# Editing an antibody Fv against a bacterial SnoaL-like protein

The starting design was an antibody Fv that had no reliably modelled position on its target, a bacterial SnoaL-like domain-containing protein. All structures and binding effects described here came from computation, not experiment.

Target sequence: MPRVTRERLQEFEDFLASYNKCWYEKDLSELRKIHANDGDIIYFDNHKDCDSFDIDDHLKKVKHFFETGNIVNLLYENMIVYENNNSACIIVTLRYSDKPKPGVRSTYYLEKEEMSWRIRHIHYSFDPNED

Starting Fv: VH: EVQLQQSGPELVKPGASVKMSCKASGYTFTRFFMHWVKQKPGQGLEWIGYIRPSTGSAKYNEKFKGKATLTSDKSSSTAYMELSSLTSEDSAVYYCARGVVIVYWGQGTLVTVSA VL: DIVMTQSPATLSVTPGDRVSLSCRASQSVSNFVHWYRQKSHESPRLLIKYVNRLESGIPSRFSGSGSGSDFTLSINSVEPEDVGVYYCQNDMGKTTTFGSGTKLEIK

The prefixes H: and L: mark the heavy and light chains, and unprefixed residues belong to the target. Numbering is sequential along each chain and follows no antibody scheme. Each candidate was made from, and compared with, the best design so far, called the parent.

## H:S54D and H:T55S

The first candidate altered two neighbours in CDR-H2, whose original contacts were unknown for want of a settled pose. Predicted affinity was far higher, and both edits were kept. H:D54 formed a salt bridge with R118 and a hydrogen bond with S116, while H:S55 hydrogen-bonded to E30 and lay against K33. The new charge pair plausibly anchored the loop, although neither edit was tested alone.

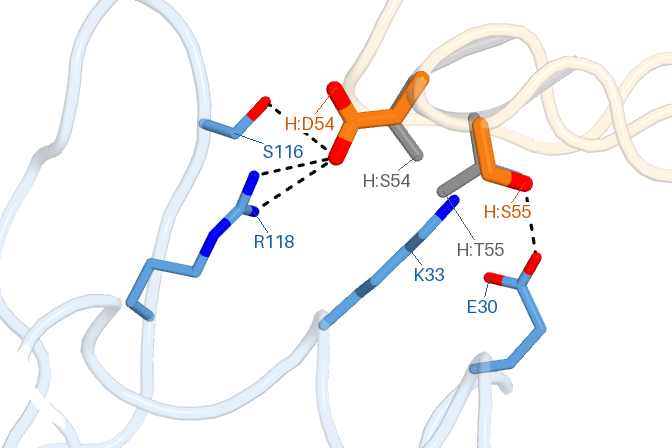
H:S54D and H:T55S near E30, K33, S116 and R118, with old side chains in gray, new ones in orange and target residues in blue. Throughout, dashed lines are the polar contacts of just the one model drawn; some don't hold up in repeat predictions, and the text doesn't count them.

## L:F32N

In CDR-L1, asparagine replaced L:F32, which had rested against N73 and L75. This candidate was predicted to bind more tightly and became the parent. L:N32 and L:S30 both hydrogen-bonded to N73, and the L:D91 backbone gained a hydrogen bond to K21. An amide, able to donate and accept hydrogen bonds, probably suited the polar N73 better than a phenyl ring.

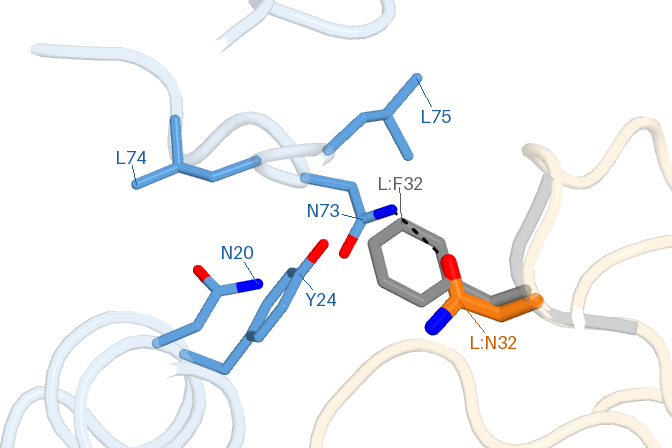
L:F32N beside Y24, N73, L74 and L75.

## H:F32E, H:R52G and L:G93M

Three contacting residues changed together. H:F32 had packed against E11 and D14, H:R52 had engaged S18, E25 and E30, and the L:G93 backbone had hydrogen-bonded to K21. Predicted affinity was far lower, and the parent stayed. No dependable pose remained. Adding an acid and removing a base probably both disfavored this acidic surface, but their effects could not be separated from that of L:G93M.

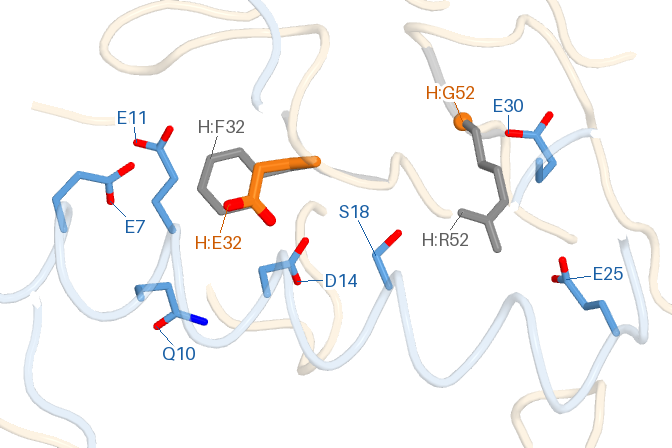
H:F32E and H:R52G laid onto the parent's pose, near E11, D14, S18, E25 and E30.

## H:F32L

Leucine alone replaced the CDR-H1 ring lying against E11 and D14. The edit was expected to hurt greatly and was discarded. The Fv could no longer be placed with confidence. Since leucine is also hydrophobic, the size or flat face of phenylalanine appeared to matter on this helix.

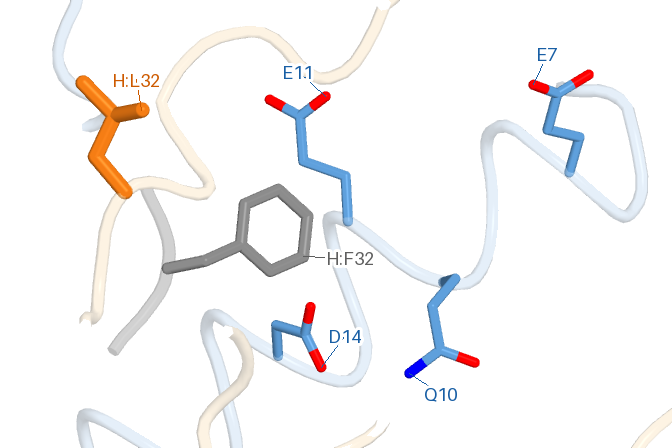
H:F32L beside E7, Q10, E11 and D14.

## H:T30A and H:F32T

This pair removed the H:T30 hydroxyl that bonded to S116 and the H:F32 ring over E11 and D14. The candidate was predicted to bind much more weakly and was dropped. H:A30 only grazed M115 and S116, while H:T32 hydrogen-bonded to D14. Between them, H:R31 lost its salt bridge with E11 and approached the like-charged R118. One new hydrogen bond apparently could not offset the disturbance to the loop.

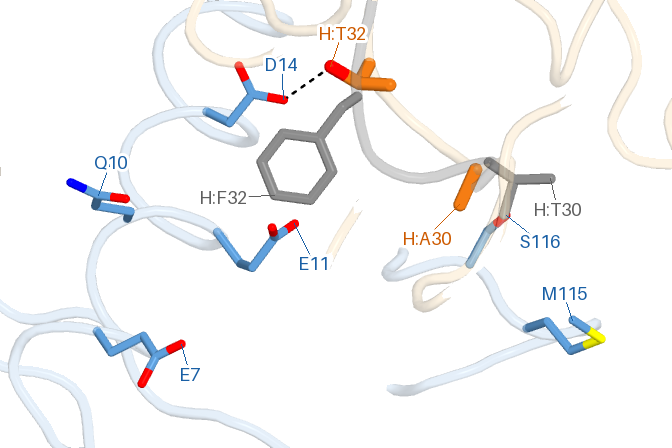
H:T30A and H:F32T with E11, D14, M115 and S116.

## H:R52K, H:D54H and H:Y104N

Before these edits, H:R52 and H:D54 had formed salt bridges with E25 and R118 respectively, while H:Y104 in CDR-H3 had made no consistent contact. Predicted affinity fell sharply, leaving the parent in place. The pose became uncertain. Histidine's lack of a negative charge for R118 was a plausible cause, though the other edits may have contributed.

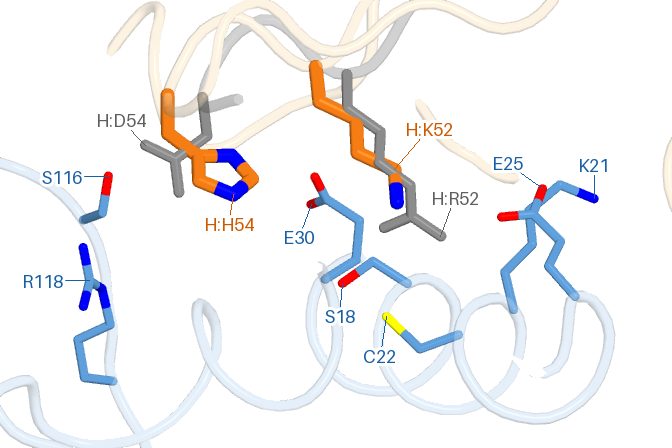
H:R52K and H:D54H near S18, E25, E30, S116 and R118.

## H:D54Y, H:S55T and H:V103A

Here the edits fell on H:D54, the partner of S116 and R118, on H:S55, which touched E30 and K33, and on H:V103, which leaned on Q10. Together they were expected to hurt severely, and none was kept. No reliable pose emerged. Loss of the aspartate again offered an explanation, but it was not isolated.

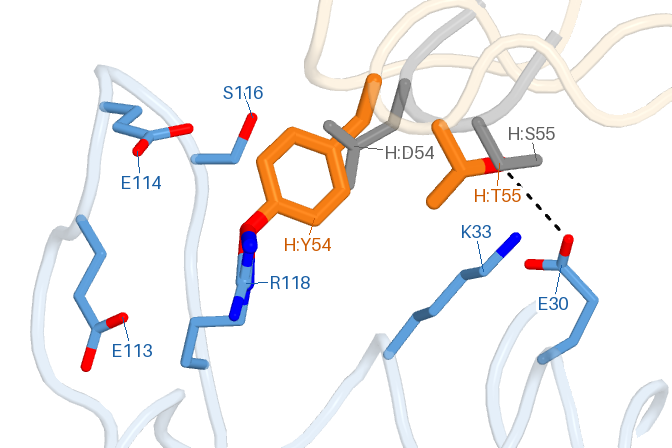
H:D54Y and H:S55T near E30, K33, S116 and R118.

## L:N31F

Phenylalanine replaced L:N31, a CDR-L1 residue that had only brushed L75. Predicted affinity was higher, and the edit was carried forward. The ring packed against L75 and S97, and L:Y50 and L:R53 also closed onto L75. Covering this strand leucine probably outweighed the loss of the hydrogen bond between L:S30 and N73.

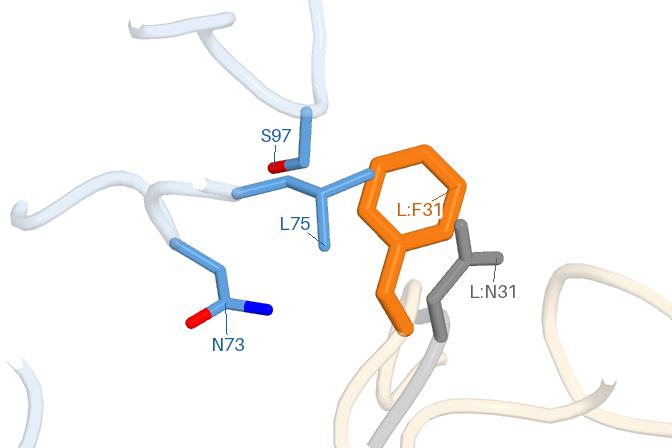
L:N31F beside N73, L75 and S97.

## H:R52W

Tryptophan replaced H:R52, which in this parent hydrogen-bonded to S18 and formed salt bridges with E25 and E30. The candidate was predicted to bind more weakly and was set aside. H:W52 packed against S18 alone, and H:K59 lost contact with E25. A neutral ring seemed a poor substitute for a positive charge between two glutamates.

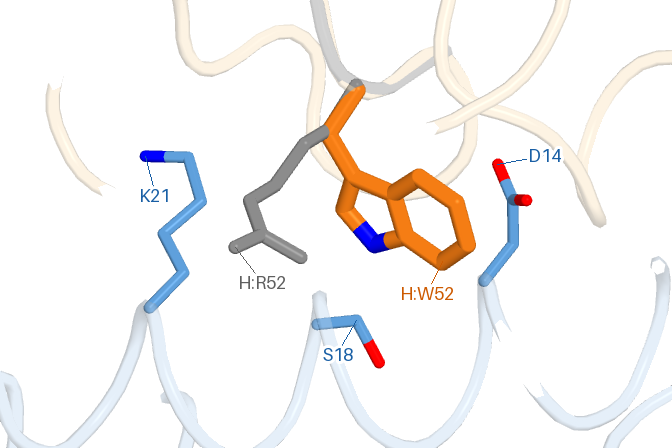
H:R52W near D14, S18 and K21, with the parent laid onto the new pose.

## H:R31Y and H:S55T

H:R31 had paired with E11, bonded to the M115 backbone and packed against W117, though close to the positive R8 and K112. H:S55 had contacted E30 and K33. With tyrosine and threonine in their places, predicted affinity was far lower, and the parent stood. H:Y31 still touched E11 and hydrogen-bonded to W117, and H:T55 kept the bond to E30. However, the E11 salt bridge was gone, and H:D54 lost its bonds to S116 and R118. Breaking two charge pairs probably cost more than relieving the repulsion gained.

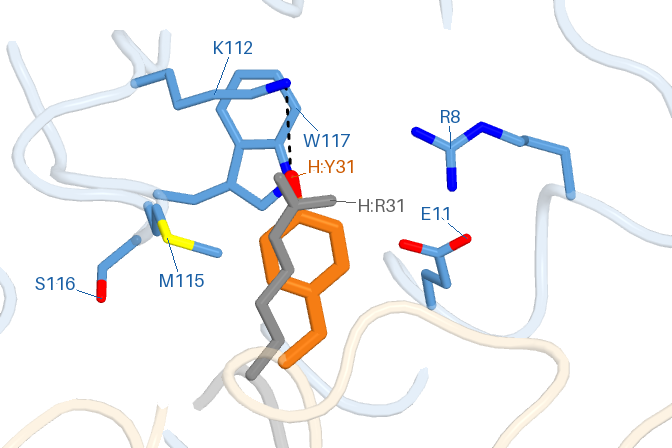
H:R31Y among R8, E11, K112, M115 and W117.

## H:I102M, L:D91N and L:M92G

These edits spanned both CDR3 loops. H:I102 had no lasting target contact, L:D91 bonded to K21 through its backbone, and L:M92 packed against N73. The combination was expected to help and became the parent. H:M102 still made no regular contact, L:N91 retained the backbone bond, and L:G92 merely skimmed Y24 and N73. Elsewhere, H:R52 lost its bond to S18. The contacts did not explain the gain.

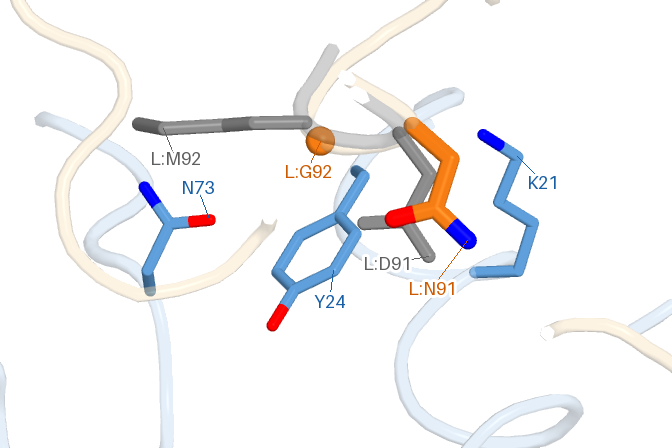
L:D91N and L:M92G beside K21, Y24 and N73.

## H:R52W, H:P53T and L:T95P

In the new parent, H:R52 paired with E30, H:P53 made no stable contact, and L:T95 lightly touched K21. Editing all three lowered predicted affinity, so the candidate was dropped. H:W52 lay against S18, C22 and E30, while neither H:T53 nor L:P95 steadily engaged the target. The added packing apparently failed to repay the loss of the E30 salt bridge and of the L:N91 backbone bond to K21.

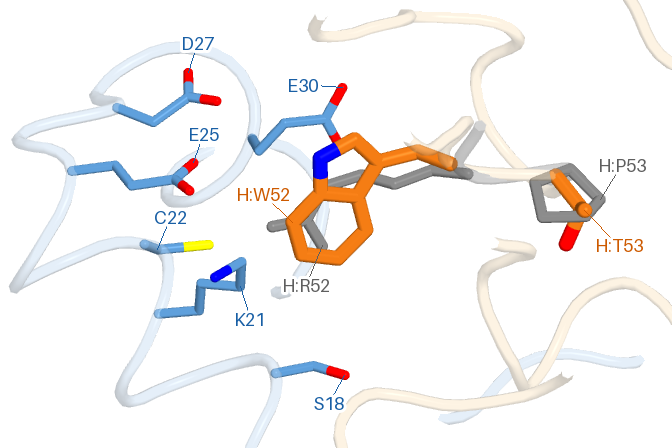
H:R52W and H:P53T near S18, C22, E25 and E30.

## H:R31I, H:D54Y and H:V100T

This candidate replaced H:R31 and H:D54, the partners of E11 and R118, along with H:V100, which packed against A17 and S18 and bonded to D14 through its backbone. It was predicted to bind far more weakly and was rejected. Its placement was unresolved, plausibly because two salt bridges had been removed at once.

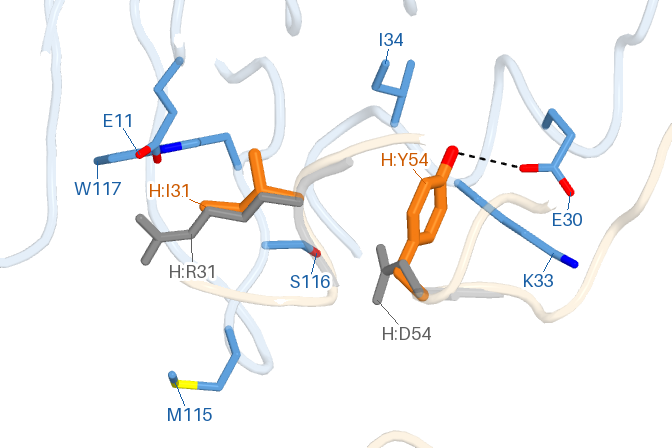
H:R31I and H:D54Y with E11, M115, S116 and W117.

## H:R52W on the later parent

Tryptophan was again introduced alone, in place of the arginine now paired with E30. Predicted affinity was lower, and the arginine stayed. H:W52 rested on S18 and the pose shifted, breaking the hydrogen bonds from H:Y50 to E25 and from H:S55 to E30. This suggested that the arginine helped align CDR-H2 with the acidic patch.

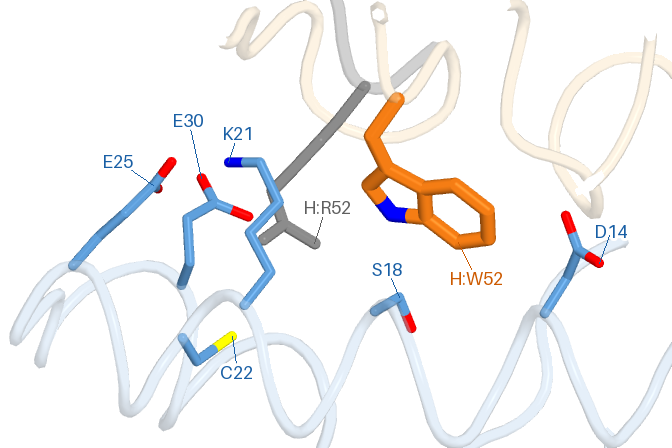
H:R52W among D14, S18, K21, E25 and E30.

## H:F33T

Threonine replaced H:F33, the CDR-H1 ring against S18 and K21. Predicted affinity was essentially unchanged, and the parent was retained. H:T33 made only glancing contact with D14 and S18, but H:R52 bonded to the S18 backbone and H:V100 reached K21. These neighbours may have compensated for the missing ring.

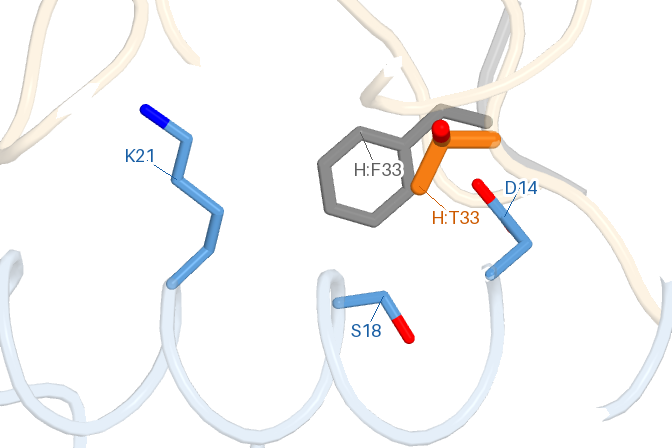
H:F33T beside D14, S18 and K21.

## H:R52W and L:T95P

This pair replaced the arginine bridging to E30 and the threonine at the edge of K21. It was expected to hurt greatly and was not adopted. H:W52 packed against S18, C22 and I34, L:P95 made no persistent contact, and packing was lost between H:K59 and E25 and between L:Y50 and L75. The missing charge probably contributed, but the contacts did not clearly show why the penalty exceeded that seen with H:P53T included.

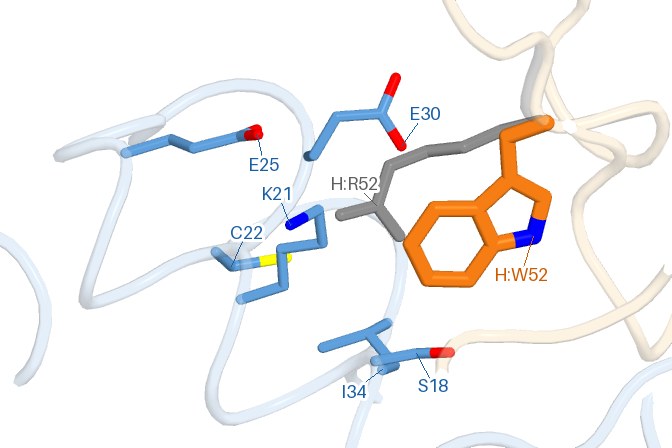
H:R52W near S18, C22, E25, E30 and I34.

## The resulting design and the target's preferences

The best design carried H:S54D, H:T55S, H:I102M, L:N31F, L:F32N, L:D91N and L:M92G. It had a confidently modelled interface and was predicted to bind far more tightly than the starting Fv.

Final Fv: VH: EVQLQQSGPELVKPGASVKMSCKASGYTFTRFFMHWVKQKPGQGLEWIGYIRPDSGSAKYNEKFKGKATLTSDKSSSTAYMELSSLTSEDSAVYYCARGVVMVYWGQGTLVTVSA VL: DIVMTQSPATLSVTPGDRVSLSCRASQSVSFNVHWYRQKSHESPRLLIKYVNRLESGIPSRFSGSGSGSDFTLSINSVEPEDVGVYYCQNNGGKTTTFGSGTKLEIK

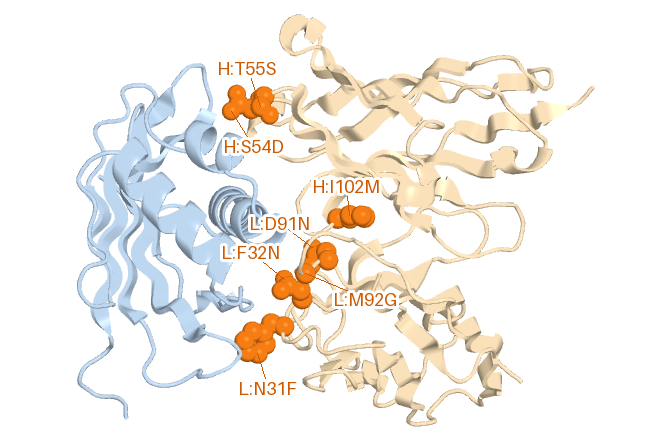
The final complex, with the target in pale blue, the Fv in pale orange and side chains that differ from the start as orange spheres.

On the heavy chain, the predictions favored complementary charges: arginine at H:31 for E11, arginine at H:52 for E30, and aspartate at H:54 for R118 and S116, beside a serine at H:55. Of these, only H:52 was tested alone. They also favored phenylalanine at H:32 against E11 and D14, whereas H:33 tolerated threonine.

On the light chain, they favored an aromatic ring at L:31 over L75 and an amide at L:32 for N73, with CDR-L3 holding K21 through its backbone. H:M102, L:N91 and L:G92 were supported only as a set.

The predictions argued against smaller, non-aromatic residues at H:32, tryptophan at H:52, and combinations that removed the charge at H:31 or H:54. Wherever added packing came at the cost of one of the salt bridges from H:31, H:52 or H:54, predicted affinity was lower.